Student: The target here is a tetratricopeptide repeat-containing protein from Selenomonas ruminantium, and the binder is a minibinder of 70 residues. Which surface of the target does the binder cover?
Target sequence: MNDSKEVAAYFNRGVCYMQMKSYTNALNDFNVAITINPKFANGYLYYMRGNTYGILGDFDKAIVDHKKALEINPNFEEARRSLQADYENMKMRG
Starting binder: MEEEEEELSEEDREIRRELRRRLARVAKRAKRKGNDPLYEAIKALLSEKLSIDVLEEALESFEAIEEAEA

Computed backbone of the complex, before any changes:
């Protein structure tokens, strides 16, 4: 059984759940994918999980994950922008 | 459908290439609609070496989501 095939399957389904707004199911799939290979797709696993946390309003966890995405891939500009948005969203809560 | 994953023929390589092209088109549509997470997810998948099975699953899933959002 190939780790790349399993990680990709969980990643794909997690993204589908995100698009269906089934955020808890998306988190579960991203968690499994990260457990199998946290570096799959060069930071995109953490980027996607952070986005899910941000949608749910859990900005503390979104920040942690977006930072992890940047640790894996320092050139990941979309993760950097998402991290900035996380901080701004936290400030607006007052 | 295709049971010859053990040996990649030139036909299978072309099928994989076409599936990757279709997936790239889904990514472009996602970006045009402002769905940056889906766009980046597909780009991430296309940066990996993926089997035909994985590409077919991804394409079916993401195209179905697109149609549901219409």

Tutor: It covers a mostly greasy face built from several helices and a loop. One target helix offers Lys5, Ala8, Phe11, Asn12, Val15, Cys16 and Gln19. Beside it lie the loop residues Phe40 and Ala41, then Tyr44 and Tyr47 on another helix, with Glu78 at the edge. The binder meets this face with its second and third helices and the loops at either end of helix 2. Each effect we discuss comes from comparing how a structure prediction model scores the interfaces, so structures and outcomes alike are computed, not measured.

Student: Take L50F first. Binder Leu50 sits in the loop between helices 2 and 3 and only grazes the target's Ala8. What does a phenylalanine do there?

Tutor: The mutation is disfavored by the calculation, so the parent sequence stays as it was. The model settles on no reliable placement for the new ring. Phenylalanine is bulkier than leucine, and perhaps this spot beside a small alanine has no good place for it.

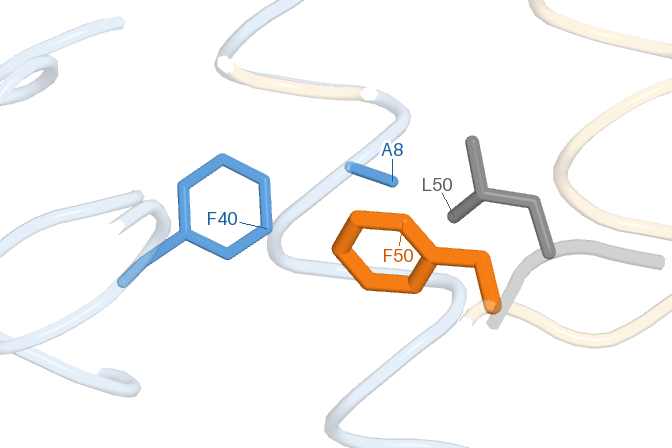
L50F in close-up, with the old side chain gray, the new one orange, and the target's Ala8 and Phe40 blue. Throughout, dashed lines are the polar contacts of just the one model drawn; the discussion ignores those that don't recur across predictions.

Student: Next is L38Q, on binder helix 2. Leu38 makes light contact with the target's Val15 and Gln19. Does glutamine suit that place?

Tutor: With this change the binder is expected to be weaker, and the parent sequence is kept. Glutamine's position is not predicted with confidence, so no new contact can be named. A likely reason is polarity: glutamine gives up a greasy side chain next to Val15.

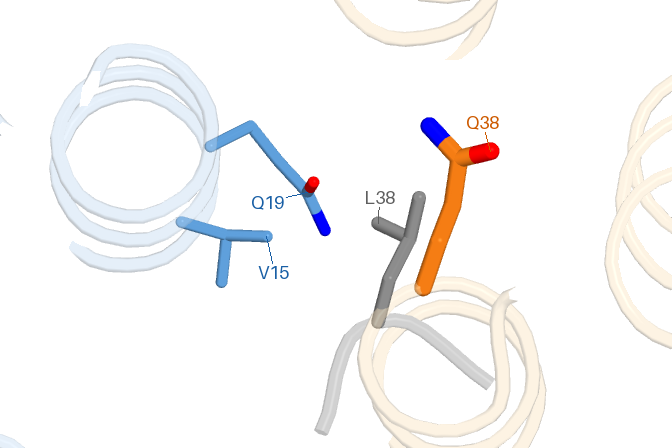
L38Q in close-up, with the target's Val15 and Gln19.

Student: In V54R, the site is on binder helix 3, where Val54 packs against the target's Lys5. How does arginine fare?

Tutor: The calculation disfavors it, and valine remains in the parent sequence. Arginine has no dependable modelled position. Its positive charge near the positive Lys5 is a plausible cause, since like charges repel.

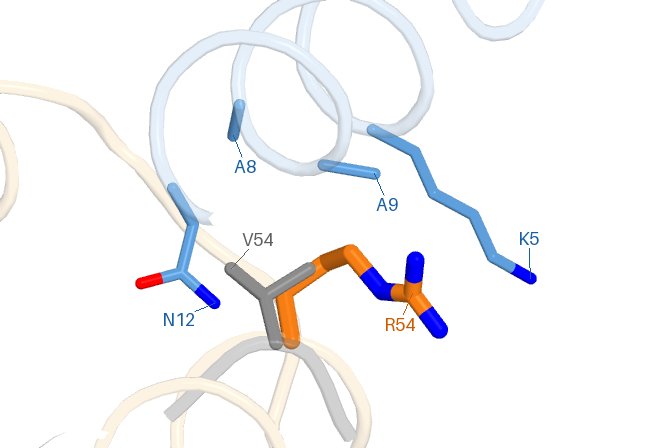
V54R in close-up, with the target's Lys5, Ala8, Ala9 and Asn12.

Student: L45M is on helix 2 again. Leu45 rests on the target's Phe11 and Asn12. Is methionine any different?

Tutor: Hardly: the calculation rates the two about equal, and the parent sequence keeps its leucine. Met45 still covers Phe11 and Asn12 and reaches Ala8 as well, while binder Asp53 loses its salt bridge with Lys5. Both side chains are greasy and similar in size, which may be why so little changes.

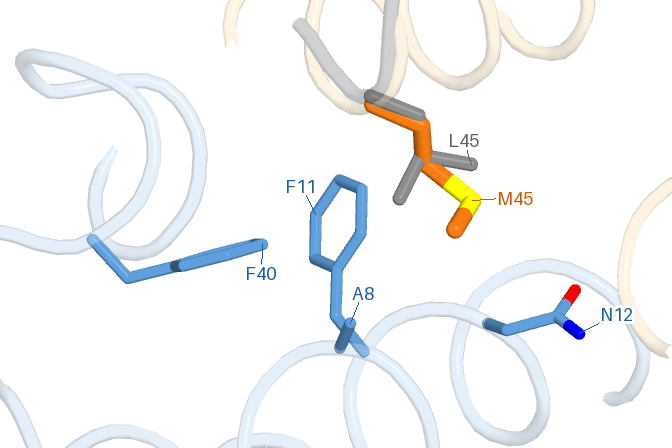
L45M in close-up, with the target's Ala8, Phe11, Asn12 and Phe40.

Student: One residue earlier comes A44G. Binder Ala44 packs on the target's Tyr44. What happens when its methyl group goes?

Tutor: This mutation is strongly favored by the calculation, and glycine enters the parent sequence. Gly44 itself only brushes the target's Ala41 and Tyr44, and binder Glu40 loses its hydrogen bond to Tyr44. In return, binder Lys43 now packs on that tyrosine. The smaller residue may make room for this, but the contacts alone don't account for so large an effect, especially as glycine usually makes a helix less stable.

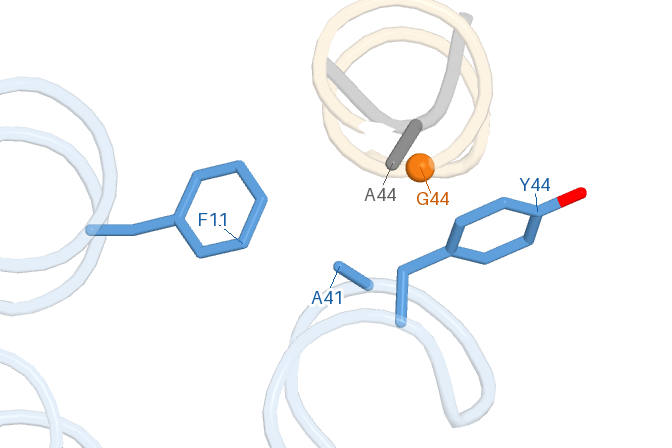
A44G in close-up, with the target's Phe11, Ala41 and Tyr44.

Student: With Gly44 in place, consider F62Y on helix 3. Phe62 packs on the target's Asn12, Val15 and Cys16. What does adding a hydroxyl do?

Tutor: The tyrosine version is expected to be a stronger binder, and it becomes the parent sequence. Tyr62 keeps all three packing contacts and adds a hydrogen bond to Asn12. That extra bond, made without giving up the aromatic ring, is the probable source of the gain.

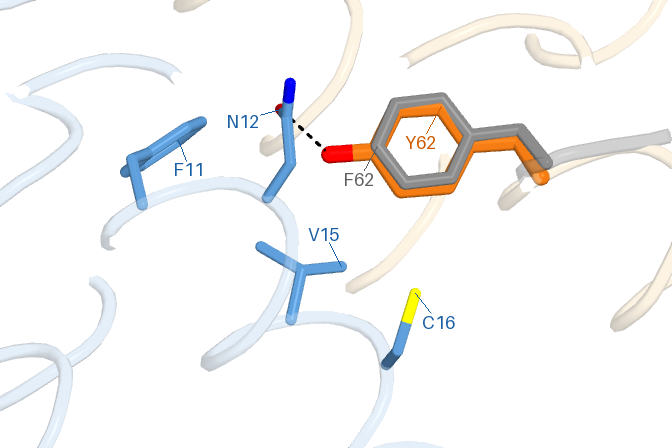
F62Y in close-up, with the target's Phe11, Asn12, Val15 and Cys16.

Student: The following round joins two mutations, D36E/L45D. Asp36, near the start of helix 2, has no steady contact with the target, while Leu45 packs on Phe11 and Asn12. What is the verdict on the pair?

Tutor: The pair is strongly disfavored by the calculation, so neither mutation is carried forward. Neither new side chain has a trustworthy placement. L45D puts a negative charge where a greasy side chain met Phe11, which is the likelier problem, since D36E keeps its charge. Still, the two were not separated, so that remains an inference.

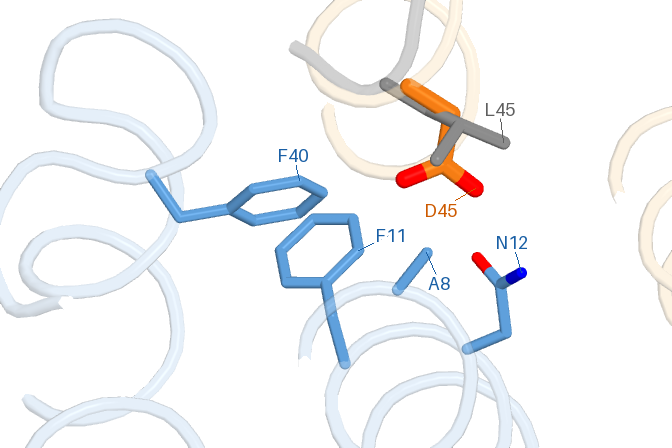
L45D, laid onto the earlier design's pose, with the target's Ala8, Phe11, Asn12 and Phe40.

Student: What about D53E, on helix 3? In the current parent sequence, Asp53 only just touches the target's Lys5.

Tutor: The calculation sees no real difference, and aspartate stays. Glu53 does pack on Lys5 and form a salt bridge with it, but binder Tyr62 loses its packing on Cys16. The longer acid reaches the lysine better, and the loss elsewhere may cancel that benefit.

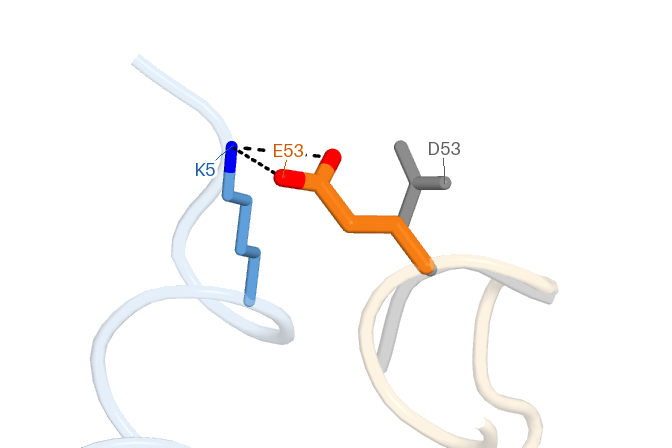
D53E in close-up, with the target's Lys5.

Student: Now E48L, in the loop after helix 2. Glu48 packs on the target's Phe40 and Ala41, and its side chain hydrogen-bonds to the backbone of Ala41. Could a greasy leucine do the job?

Tutor: It is expected to be a much weaker binder, and Glu48 is retained. The model gives leucine no firm position. Leucine cannot make the side-chain hydrogen bond that glutamate makes to Ala41, and losing it probably matters here, even with greasy residues nearby.

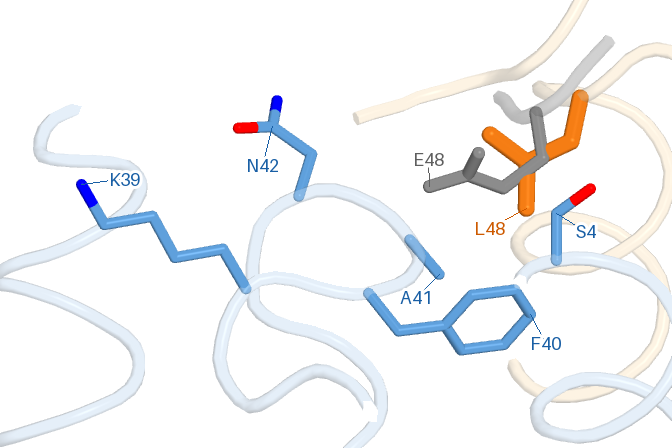
E48L in close-up, with the target's Ser4, Lys39, Phe40, Ala41 and Asn42.

Student: Back to position 45 with L45I. Leucine there packs on the target's Phe11 and Asn12, and isoleucine is just as greasy. Does it matter which one is used?

Tutor: It does, according to the prediction: isoleucine is disfavored, and the parent sequence is unchanged. Ile45 packs on Phe11 and Phe40 but no longer on Asn12, and Tyr62 loses Cys16. Isoleucine branches closer to the backbone, so its different shape may fit less well.

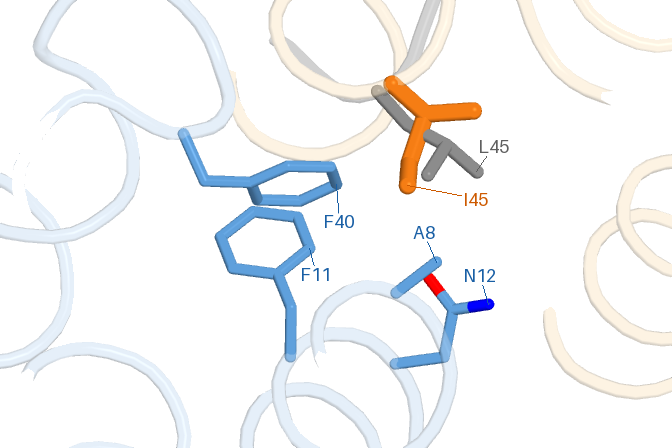
L45I in close-up, with the target's Ala8, Phe11, Asn12 and Phe40.

Student: P37T lies at the start of helix 2, where Pro37 has only marginal contact with the target's Gln19 and Met48. What does threonine bring?

Tutor: It is favored by the calculation, and Thr37 joins the parent sequence. The threonine packs on the target's Met18, a firmer contact than proline had. That may explain the gain, though a change from proline can also affect the binder's own backbone.

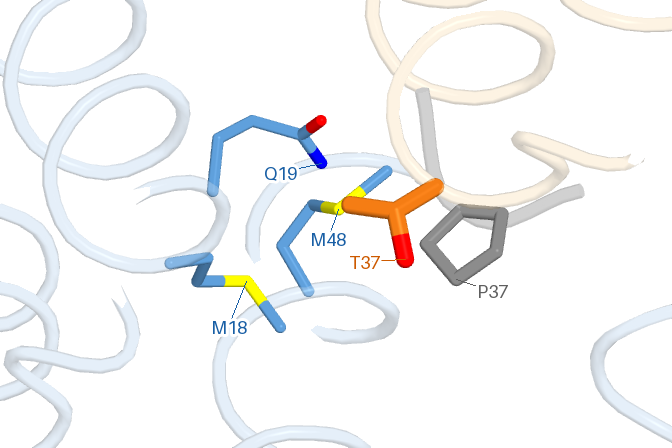
P37T in close-up, with the target's Met18, Gln19 and Met48.

Student: Then there is E57M on helix 3. Glu57 has no steady contact with the target, so is a greasy replacement free to help?

Tutor: No, the methionine version is expected to be a weaker binder, and glutamate stays. Met57 does gain packing on the target's Ala9, so the contacts don't explain the result. One possibility is the loss of a negative charge in the region facing the target's Lys5.

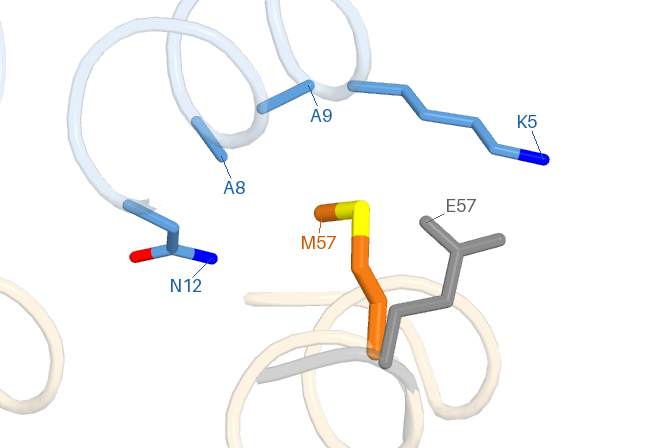
E57M in close-up, with the target's Lys5, Ala8, Ala9 and Asn12.

Student: Another double follows, E40F/A58S. On helix 2, Glu40 packs on the target's Tyr44, Tyr47 and Glu78, with its charge close to Glu78's like charge. On helix 3, Ala58 lightly touches Asn12. How do they do together?

Tutor: Together they are favored by the calculation, and both enter the parent sequence. Phe40 packs on the same three target residues, and Ser58 hydrogen-bonds to Asn12, while Leu45 loses its packing on Asn12. Swapping a charge near Glu78 for a ring beside two tyrosines is sensible chemistry, and so is the new hydrogen bond. The round cannot say how much each contributes.

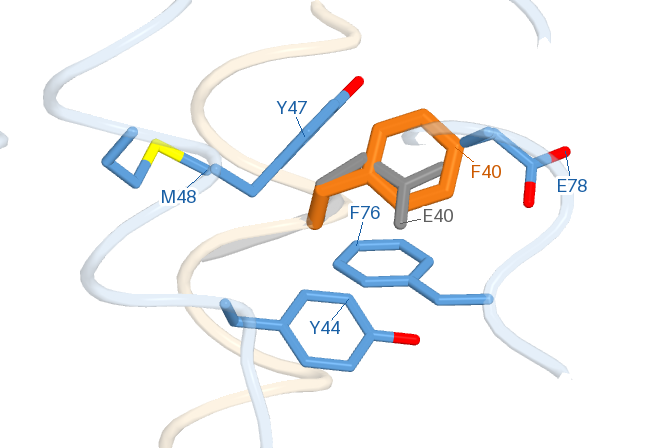
E40F in close-up, with the target's Tyr44, Tyr47, Met48, Phe76 and Glu78.

Student: And T37I/K49P? Thr37 packs on the target's Met18, and Lys49, in the loop after helix 2, has no steady contact.

Tutor: The pair comes out level with the parent sequence, which is left alone. Ile37 packs on Met18 just as threonine did, and Pro49 still has no steady contact. With the contacts essentially unchanged, a neutral result is unsurprising, although two small opposing effects could be hidden in it.

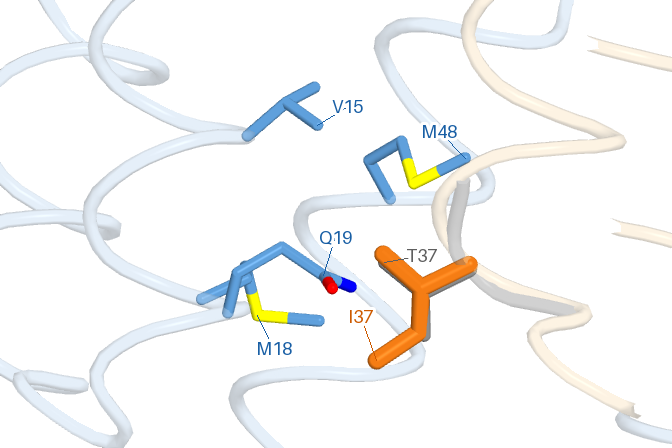
T37I in close-up, with the target's Val15, Met18, Gln19 and Met48.

Student: N35I is in the loop before helix 2, where Asn35 hydrogen-bonds to the target's Gln19. Is that bond essential?

Tutor: Apparently not, since the calculation scores the two as equivalent; asparagine remains. Ile35 barely meets Gln19, but Thr37 now hydrogen-bonds to and packs on it, and Leu38 packs on it too. These neighbors probably make up for the lost bond.

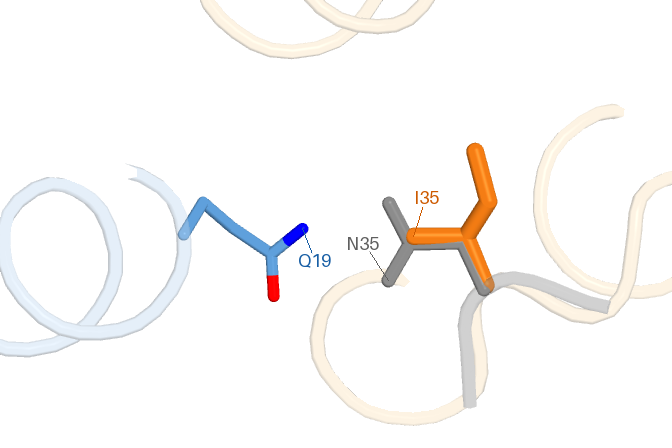
N35I in close-up, with the target's Gln19.

Student: Consider F40M, then. Phe40 packs on the target's Tyr44, Tyr47 and Glu78. Does the ring itself matter?

Tutor: The prediction shows no clear preference, and phenylalanine is kept. Met40 holds all three contacts and adds the target's Phe76. Both side chains are large, greasy and uncharged, which seems to be enough here.

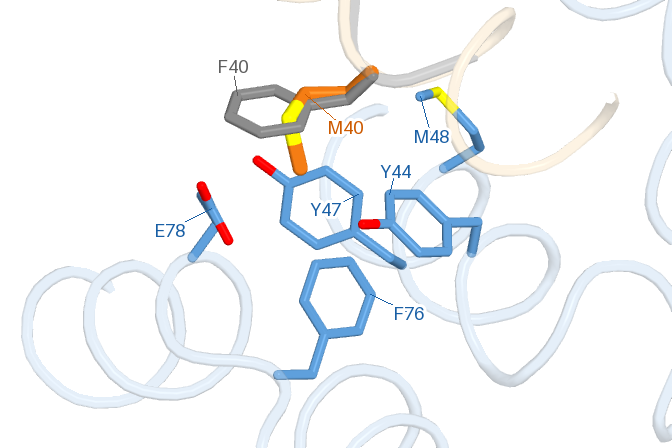
F40M in close-up, with the target's Tyr44, Tyr47, Met48, Phe76 and Glu78.

Student: So which sequence stands as the best overall?

Tutor: The one carrying P37T, E40F, A44G, A58S and F62Y. It is expected to be a much stronger binder than the starting design, though whether it really binds is unknown.
Final binder: MEEEEEELSEEDREIRRELRRRLARVAKRAKRKGNDTLYFAIKGLLSEKLSIDVLEESLESYEAIEEAEA

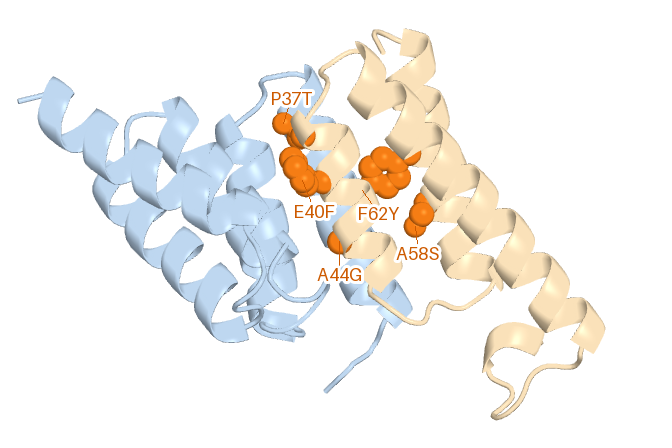
The whole final complex, with the target pale blue, the binder pale orange, and the side chains that differ from the start as orange spheres.

Student: What, then, does this target want from a binder?

Tutor: The predictions favor greasy side chains of the right shape at the center. Facing Phe11, position 45 takes leucine or methionine, while isoleucine does worse, and aspartate, seen only alongside D36E, does much worse. Over Tyr44 and Tyr47, position 40 accepts phenylalanine or methionine; the gain on replacing glutamate there is shared with A58S. Position 44 favors glycine over alanine, for reasons only partly visible.

Polar groups pay where they have a partner. Tyrosine at 62 combines packing with a hydrogen bond to Asn12, and serine at 58 may help in the same way. Glutamate at 48 should stay, given its bond to the backbone of Ala41. Near Lys5, either acid serves at 53, and the predictions advise against arginine at 54 and against methionine in place of Glu57.

Around Met18 and Gln19, threonine at 37 is preferred to proline, position 35 tolerates asparagine or isoleucine, and leucine at 38 is better than glutamine. In the loop, leucine at 50 is better than phenylalanine. The broad caution is to avoid charge against the greasy center, positive charge beside Lys5, and the assumption that any added greasy contact is a gain.